The target is the Fe2+ or Zn2+ uptake regulation protein from Variovorax.

Target sequence: MPAEKHREATLDDAAIQRRLEDADIRVNPERLQILGRLMSNAGQACTAQELYPRGVEESNAAAVSRVYRTLHLLEKKRVIERRVRQVRGRPVFTYLYGEESASSRIRFQCRSCGASVVADDIQLREQVAKVGADQGLPVASKEDIVVWIACNRCSAGTRD

Starting minibinder sequence: MKTYNAFEITKKELKELKKEFPELYEEYKKFMAENGYDTEEDEKLTFVEMVNMMVELEEEKKKQ

All structures and outcomes here come from computational predictions of the interface, and no affinity was measured.

## Variant 1: positions 49 and 54

Mutating the binder's glutamate 49 to asparagine and methionine 54 to phenylalanine improved predicted binding. Both sat in the binder's third helix. The shorter, neutral Asn49 stayed against the target's Phe93 but left Tyr68, while Phe54 kept the target's Asn60 and Ala61 and gave up Val64.

Elsewhere, the binder's Glu27 gained a hydrogen bond to the target's Ser65, and its Asp42 formed a salt bridge with Arg82. Removing a charge beside aromatic rings may have helped, though neither mutation was tested alone. This became the best design so far.

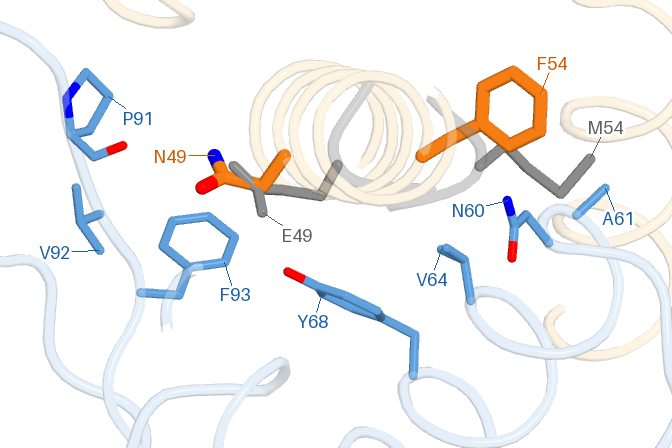
Glutamate 49 to asparagine and methionine 54 to phenylalanine, with old side chains in gray, new ones in orange and target residues, including Asn60, Ala61, Tyr68 and Phe93, in blue. These views use one predicted model apiece and draw its polar contacts as dashes; the discussion ignores those that don't recur across predictions.

## Variant 2: positions 29, 49 and 54

Lysine 29 to arginine, asparagine 49 to aspartate and phenylalanine 54 to glutamate together ranked lower. Position 29, in the second helix, had no steady contact either way. Asp49 traded the target's Phe93 for a hydrogen bond to Tyr68, Glu54 kept the same neighbors, and the salt bridge to the target's Arg82 disappeared. Shielding two new negative charges from water may have cost more than it returned.

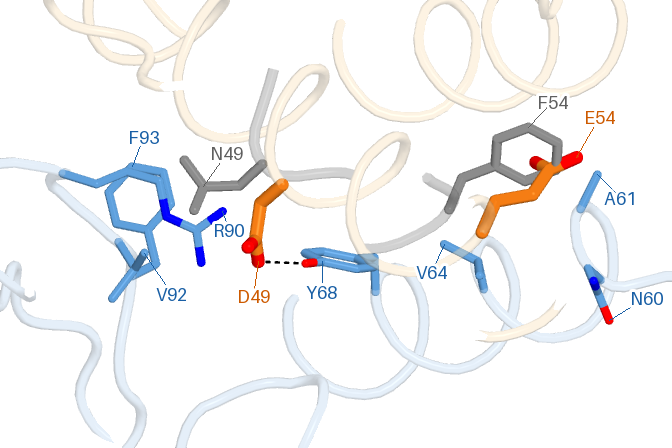
Asparagine 49 to aspartate and phenylalanine 54 to glutamate, near the target's Asn60, Ala61, Tyr68 and Phe93.

## Variant 3: positions 5, 46 and 50

Changing asparagine 5 to serine, threonine 46 to leucine and methionine 50 to valine caused a large predicted loss, and the complex could not be modelled reliably. Asn5, in the binder's opening loop, had hydrogen-bonded to the backbone of the target's Gly89. In the third helix, Thr46 had only grazed the target, while Met50 had rested on its Val64 and Tyr68. Valine is shorter and less suited to helices than methionine, making it a plausible but unproven cause.

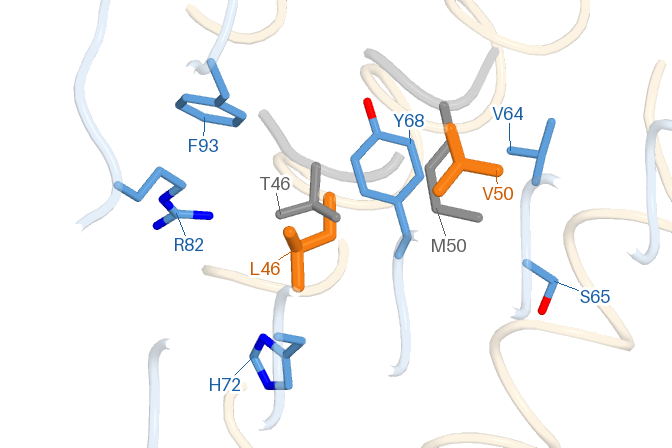
Methionine 50 to valine and threonine 46 to leucine, with the target's Val64, Tyr68, Arg82 and Phe93.

## Variant 4: positions 23, 50 and 57

The combination of glutamate 23 to isoleucine, methionine 50 to glycine and leucine 57 to lysine ranked far lower, with no trustworthy placement of the binder. Glu23, in the second helix, had touched the target's Ala61, and Leu57, in the third, had lain against Tyr52 and Asn60. Glycine removed the side chain at 50 altogether, and lysine put a charge into a hydrophobic contact. Either could have been damaging.

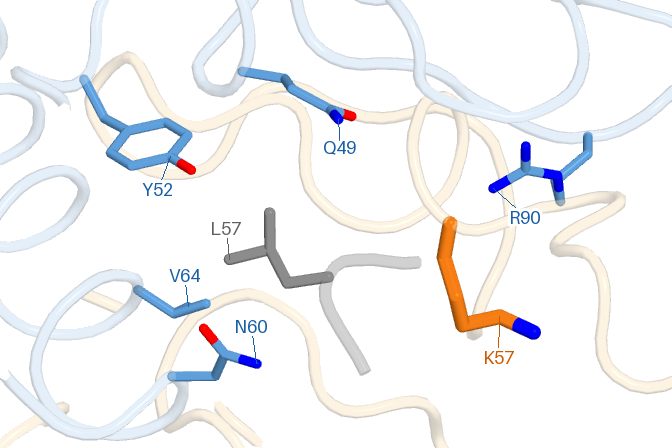
Leucine 57 to lysine, with the variant laid onto the earlier design's pose near the target's Tyr52, Asn60 and Val64.

## Variant 5: positions 5, 31 and 53

Asparagine 5 to aspartate, phenylalanine 31 to threonine and methionine 53 to leucine had a strongly negative predicted effect. Asp5 lost the hydrogen bond to the target's Gly89 and moved from Arg90 to Pro91. Thr31, in the second helix, kept the target's Arg69 but lost Tyr68.

Met53 had nestled among the target's Ala48, Gln49, Tyr52, Val64, Val67 and Tyr68, and leucine no longer reached Tyr52 or Val67. This pocket may suit a long, flexible chain, although all three mutations gave something up.

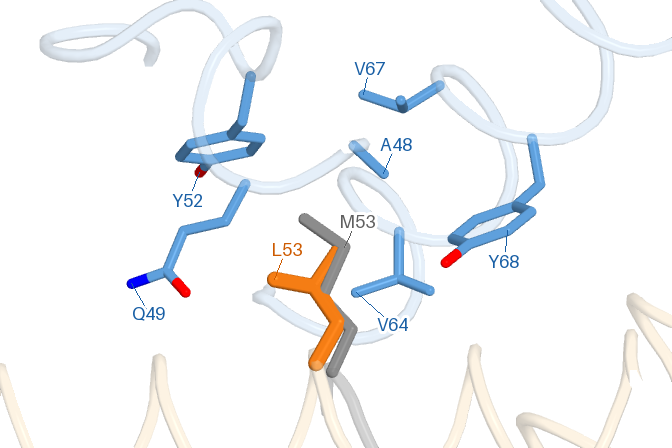
Methionine 53 to leucine among the target's Ala48, Gln49, Tyr52, Val64, Val67 and Tyr68.

## Variant 6: positions 24, 45 and 60

Predicted binding fell sharply with leucine 24 to proline, leucine 45 to alanine and glutamate 60 to arginine. Leu24 had covered the target's Ala61 and Val64, whereas proline only brushed Ala61 and may have distorted the second helix. In the third helix, Ala45 still met the target's Phe93. Reversing the charge at 60 removed a hydrogen bond to the target's Gln49 and a salt bridge with its Arg54, which would tend to repel another arginine.

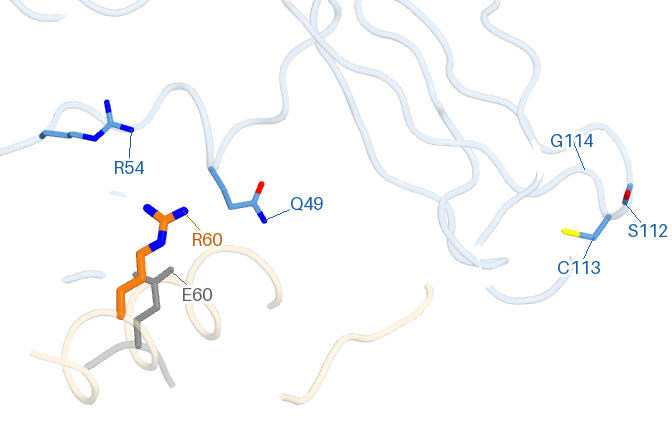
Glutamate 60 to arginine, beside the target's Gln49 and Arg54.

## Variant 7: position 45

Leucine 45 to serine alone left predicted binding about unchanged. Serine made only glancing contact with the target's Arg82 and Phe93, but the binder's Phe7 picked up Val84 and Phe93, perhaps compensating. This tolerance suggested that the previous variant's loss owed more to positions 24 or 60. Leucine was retained.

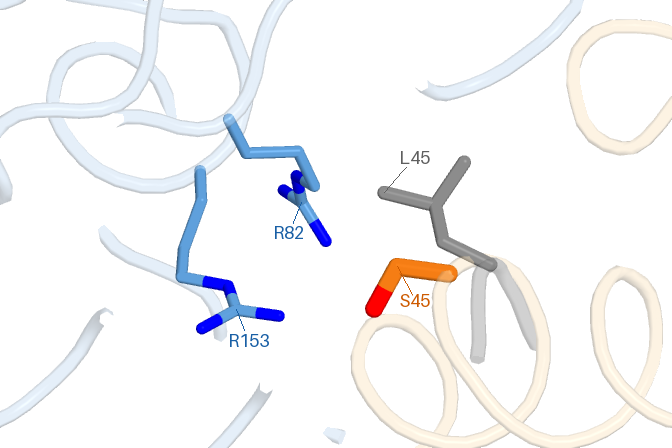
Leucine 45 to serine, with the old binder laid onto the new pose near the target's Arg82 and Arg153.

## Variant 8: positions 49, 50 and 54

Mutating asparagine 49 to glutamate, methionine 50 to phenylalanine and phenylalanine 54 to histidine was predicted to impair binding severely, leaving the binder's position uncertain. The original residues had spanned the target's surface from Phe93 across Tyr68 and Val64 to Asn60. Glutamate at 49 had been compatible with the starting complex, so a rigid ring crowding position 50 was a likelier suspect. Smaller and larger replacements for Met50 had now accompanied large losses, always alongside other mutations.

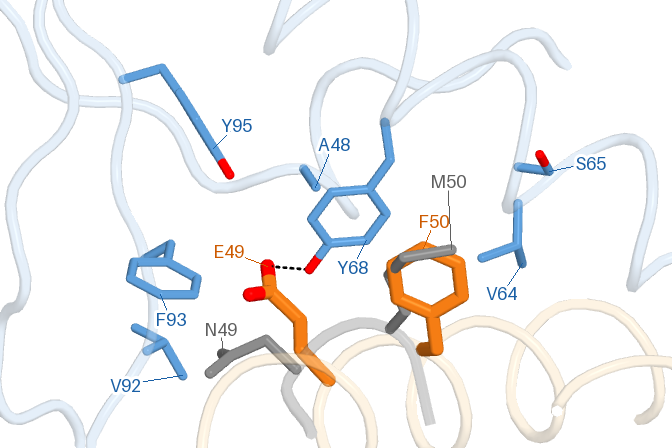
Asparagine 49 to glutamate and methionine 50 to phenylalanine, with the target's Val64, Ser65, Tyr68 and Phe93.

## Variant 9: position 54

Phenylalanine 54 to tyrosine ranked about the same. The ring still lay against the target's Asn60 and Ala61, and the added hydroxyl found no hydrogen-bond partner on the target. Phe54 stayed.

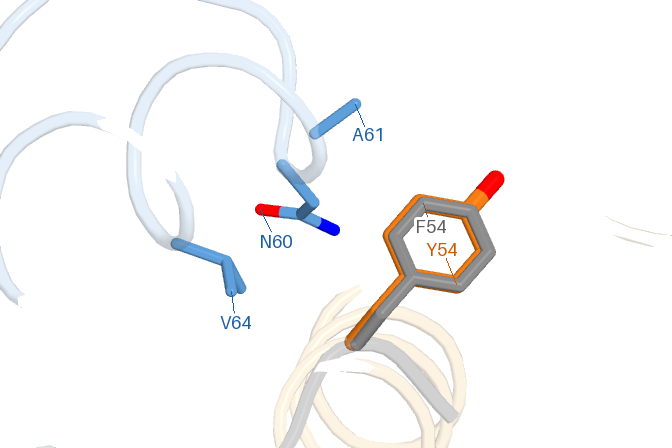
Phenylalanine 54 to tyrosine, next to the target's Asn60, Ala61 and Val64.

## Variant 10: positions 38 and 57

Aspartate 38 to histidine with leucine 57 to methionine had a neutral predicted effect. Position 38, in a loop, lost its faint contact with the target's His72. Methionine, another hydrophobic residue, preserved leucine's contacts with the target's Tyr52 and Asn60. The binder's Glu60 lost its salt bridge to the target's Arg54, so that pairing appeared dispensable here. Neither mutation was kept.

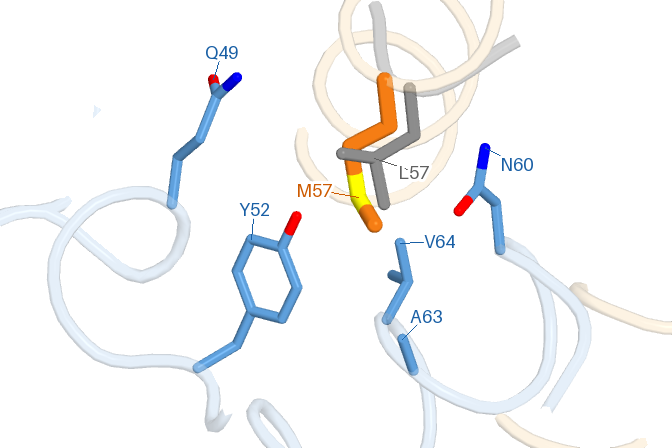
Leucine 57 to methionine, near the target's Tyr52, Asn60 and Val64.

## Variant 11: positions 58 and 61

A large predicted loss followed glutamate 58 to aspartate and lysine 61 to valine, near the end of the third helix. Glu58 had hydrogen-bonded to the target's Asn60, and Lys61 had lightly touched it. Neither replacement held a steady contact, and the backbone hydrogen bond from the binder's Leu57 to Asn60 also went. Shortening both side chains may have loosened this end of the helix from the target.

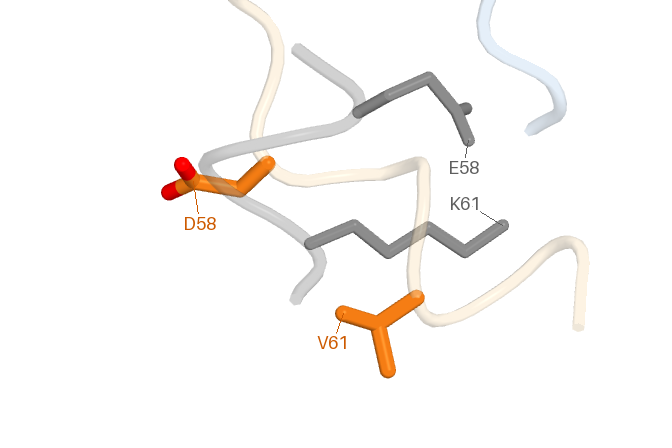
Glutamate 58 to aspartate and lysine 61 to valine, with the old binder laid onto the new pose and no target residue close enough to draw.

## Variant 12: positions 5, 31 and 35

Predicted binding was reduced by asparagine 5 to tryptophan, phenylalanine 31 to serine and asparagine 35 to glutamate. Trp5 leaned on the target's Gly89 and Arg90 without asparagine's hydrogen bond. Ser31, like threonine before it, lost the target's Tyr68. Glu35, in the second helix, left the target's His72 and formed a salt bridge with Lys76. That probably exposed pairing was apparently too little to offset the losses.

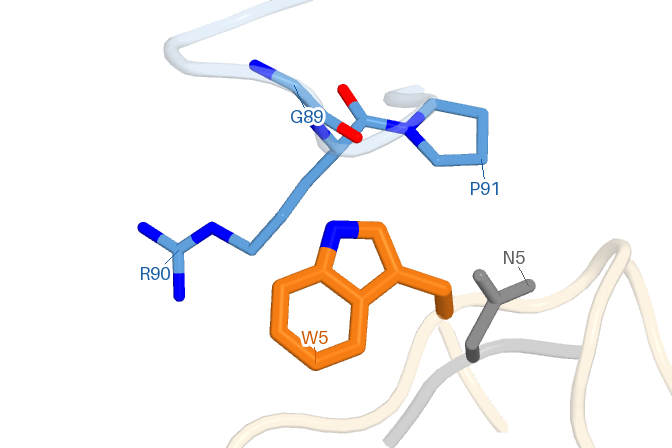
Asparagine 5 to tryptophan, beside the target's Gly89, Arg90 and Pro91.

## Variant 13: position 35

With asparagine 35 to isoleucine, predicted binding was essentially unchanged. Isoleucine kept the target's His72 and added Leu73, but the backbone hydrogen bond to Lys76 disappeared. The exchange of polar for hydrophobic contact seemed to balance out, and the mutation was not kept.

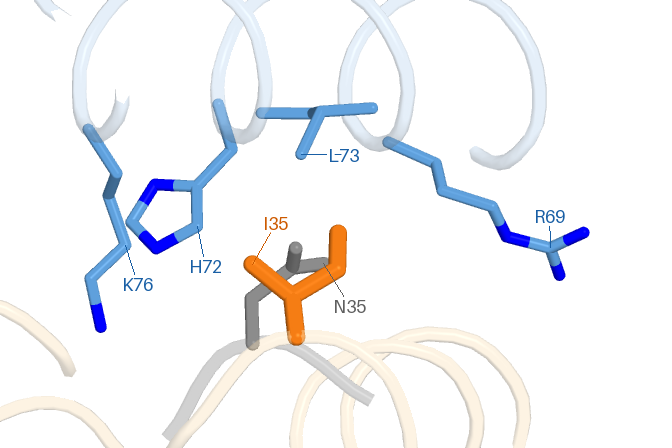
Asparagine 35 to isoleucine, with the target's His72, Leu73 and Lys76.

## Variant 14: position 35

Asparagine 35 to glutamine ranked level with the best design so far. The longer amide hydrogen-bonded to the target's His72 and the backbone of Arg69, and touched Leu73, while the bond to Lys76 was lost. New hydrogen bonds often just replace those made with water, which may explain the lack of a predicted gain. Asn35 remained.

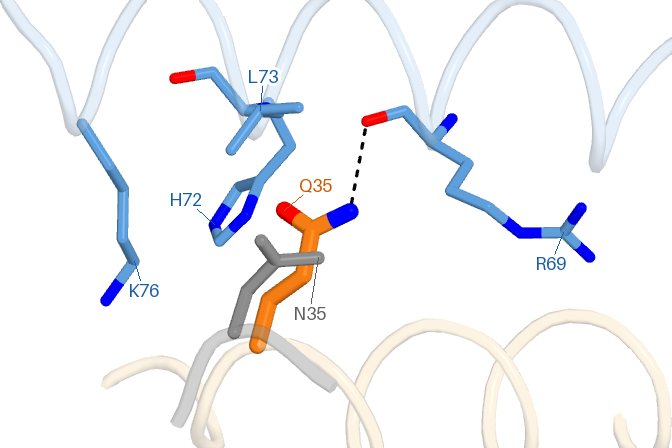
Asparagine 35 to glutamine, with the target's Arg69, His72, Leu73 and Lys76.

## Variant 15: positions 5 and 24

Asparagine 5 to glutamine plus leucine 24 to arginine ranked far lower and yielded no dependable model of the complex. Glutamine lengthened the side chain that had bonded to the target's Gly89. Arginine was the more drastic change and the likelier cause, bringing a bulky charge to where leucine had met the target's small, nonpolar Ala61 and Val64.

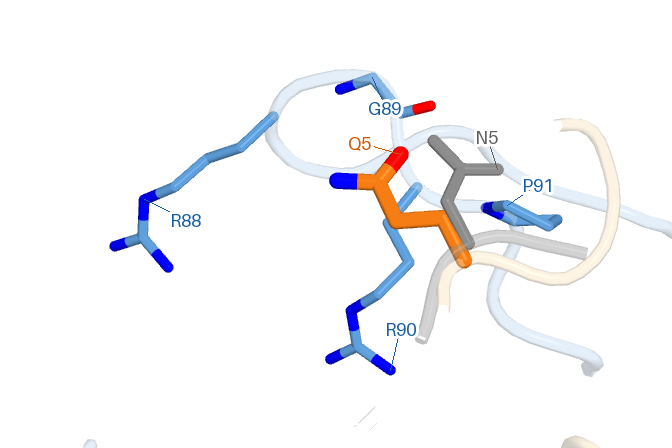
Asparagine 5 to glutamine, with the variant laid onto the earlier design's pose near the target's Gly89, Arg90 and Pro91.

## Variant 16: position 4

Tyrosine 4 to tryptophan made no real difference to predicted binding. Both rings, in the opening loop, only skimmed the target's Arg90, so the extra bulk apparently had little to engage. Tyrosine was retained.

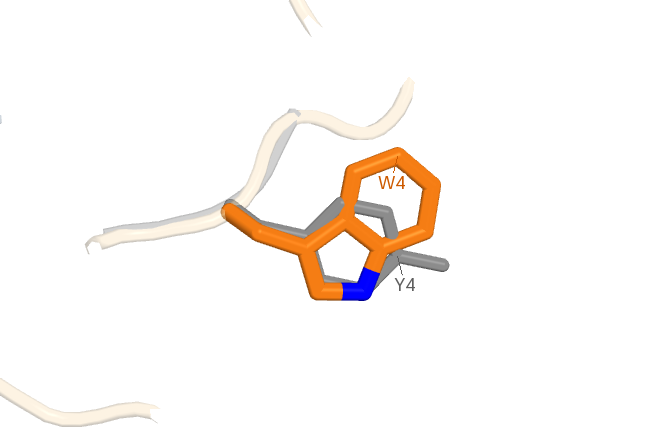
Tyrosine 4 to tryptophan, with the old binder laid onto the new pose and no target residue near enough to show.

## Variant 17: position 46

On its own, threonine 46 to leucine produced a large predicted gain. Threonine had hardly reached the target's Tyr68, Arg82 and Phe93, whereas leucine settled against both aromatic rings. The binder's Tyr37 also gained contact with the target's Arg82 and Phe93, and its Asp42 with Phe93.

The longer, nonpolar and helix-friendly side chain probably filled a gap at this aromatic patch. The same mutation had been part of variant 3, which pointed to position 5 or 50 as the source of that loss. This became the best design so far.

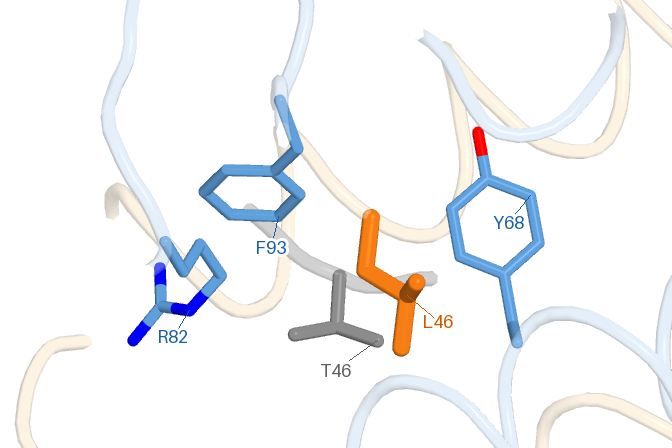
Threonine 46 to leucine, with the target's Tyr68, Arg82 and Phe93.

## Variant 18: positions 35, 56 and 58

Asparagine 35 to phenylalanine, glutamate 56 to glutamine and glutamate 58 to aspartate were together predicted to improve binding. Phe35 offered the target's His72 an aromatic partner. Gln56, in the third helix, stayed against the target's Gln49 but lost the hydrogen bond to it and a salt bridge with Arg88. Asp58 gave up its hydrogen bond to the target's Asn60, and the binder's Lys61 formed one instead.

With polar contacts lost on balance, the contacts did not clearly explain the gain. Since Asp58 was tolerated here, variant 11 may have suffered from Val61, or from changing both partners of the target's Asn60 at once. All three mutations were carried forward.

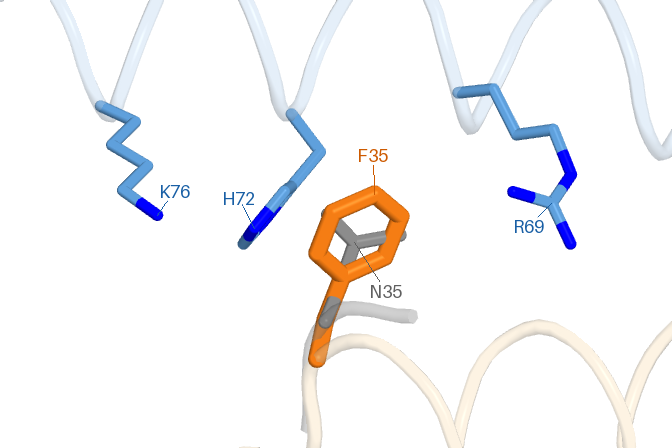
Asparagine 35 to phenylalanine, near the target's Arg69, His72 and Lys76.

## Variant 19: positions 7 and 54

Phenylalanine 7 to tryptophan and phenylalanine 54 to asparagine left the ranking about unchanged. Trp7, in the opening loop, added the target's Arg90 to existing contacts with Gln86 and Pro91. Asn54 exchanged the ring's contacts for a hydrogen bond to the backbone of the target's Ala61, suggesting that an aromatic residue was not essential there. Neither mutation was adopted.

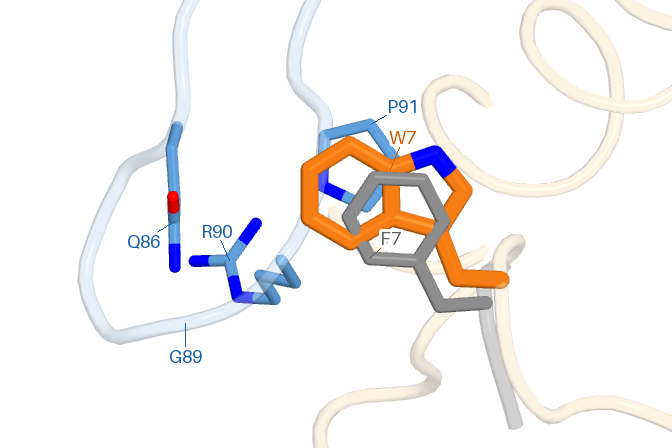
Phenylalanine 7 to tryptophan, with the target's Gln86, Arg90 and Pro91.

## What the predictions favor

Variant 18 was the best overall. It ranked far above the starting design and had a confidently predicted interface, carrying the new residues Phe35, Leu46, Asn49, Phe54, Gln56 and Asp58.

Final sequence: MKTYNAFEITKKELKELKKEFPELYEEYKKFMAEFGYDTEEDEKLLFVNMVNMFVQLDEEKKKQ

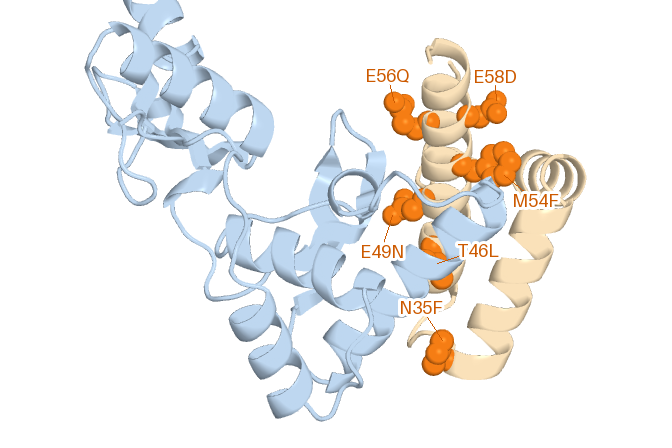
The whole final complex, with the target in pale blue, the binder in pale orange and side chains that differ from the start as orange spheres.

The predictions favor a well-fitted hydrophobic core. The clearest evidence was for leucine at binder position 46, against the target's Tyr68 and Phe93. Combined mutations also supported keeping Met50 on the target's Val64 and Tyr68, Met53 in the pocket by Tyr52 and Val67, Leu24 over Ala61 and Val64, and Phe31 beside Tyr68 and Arg69. At 57, leucine or methionine suited the target's Tyr52.

Around that core, the models favor neutral Asn49, which ended up hydrogen-bonded to the backbone of the target's Pro91 and Phe93, and Asn5, which bonded to the backbone of Gly89. They also favor a long polar side chain at 58 or 61 to reach the target's Asn60. Acidic binder residues at 34, 42 and 60 complemented the target's Arg69, Arg82 and Arg54, although individual salt bridges could be lost without a predicted penalty. Binder positions 4, 35, 45 and 54 were more forgiving.

The changes to avoid, judging from variants with several mutations, are resizing Met50, shortening Met53 or Phe31, placing proline or a charge at 24, adding acids at 49 and 54 together, and putting a positive charge at 57 or 60.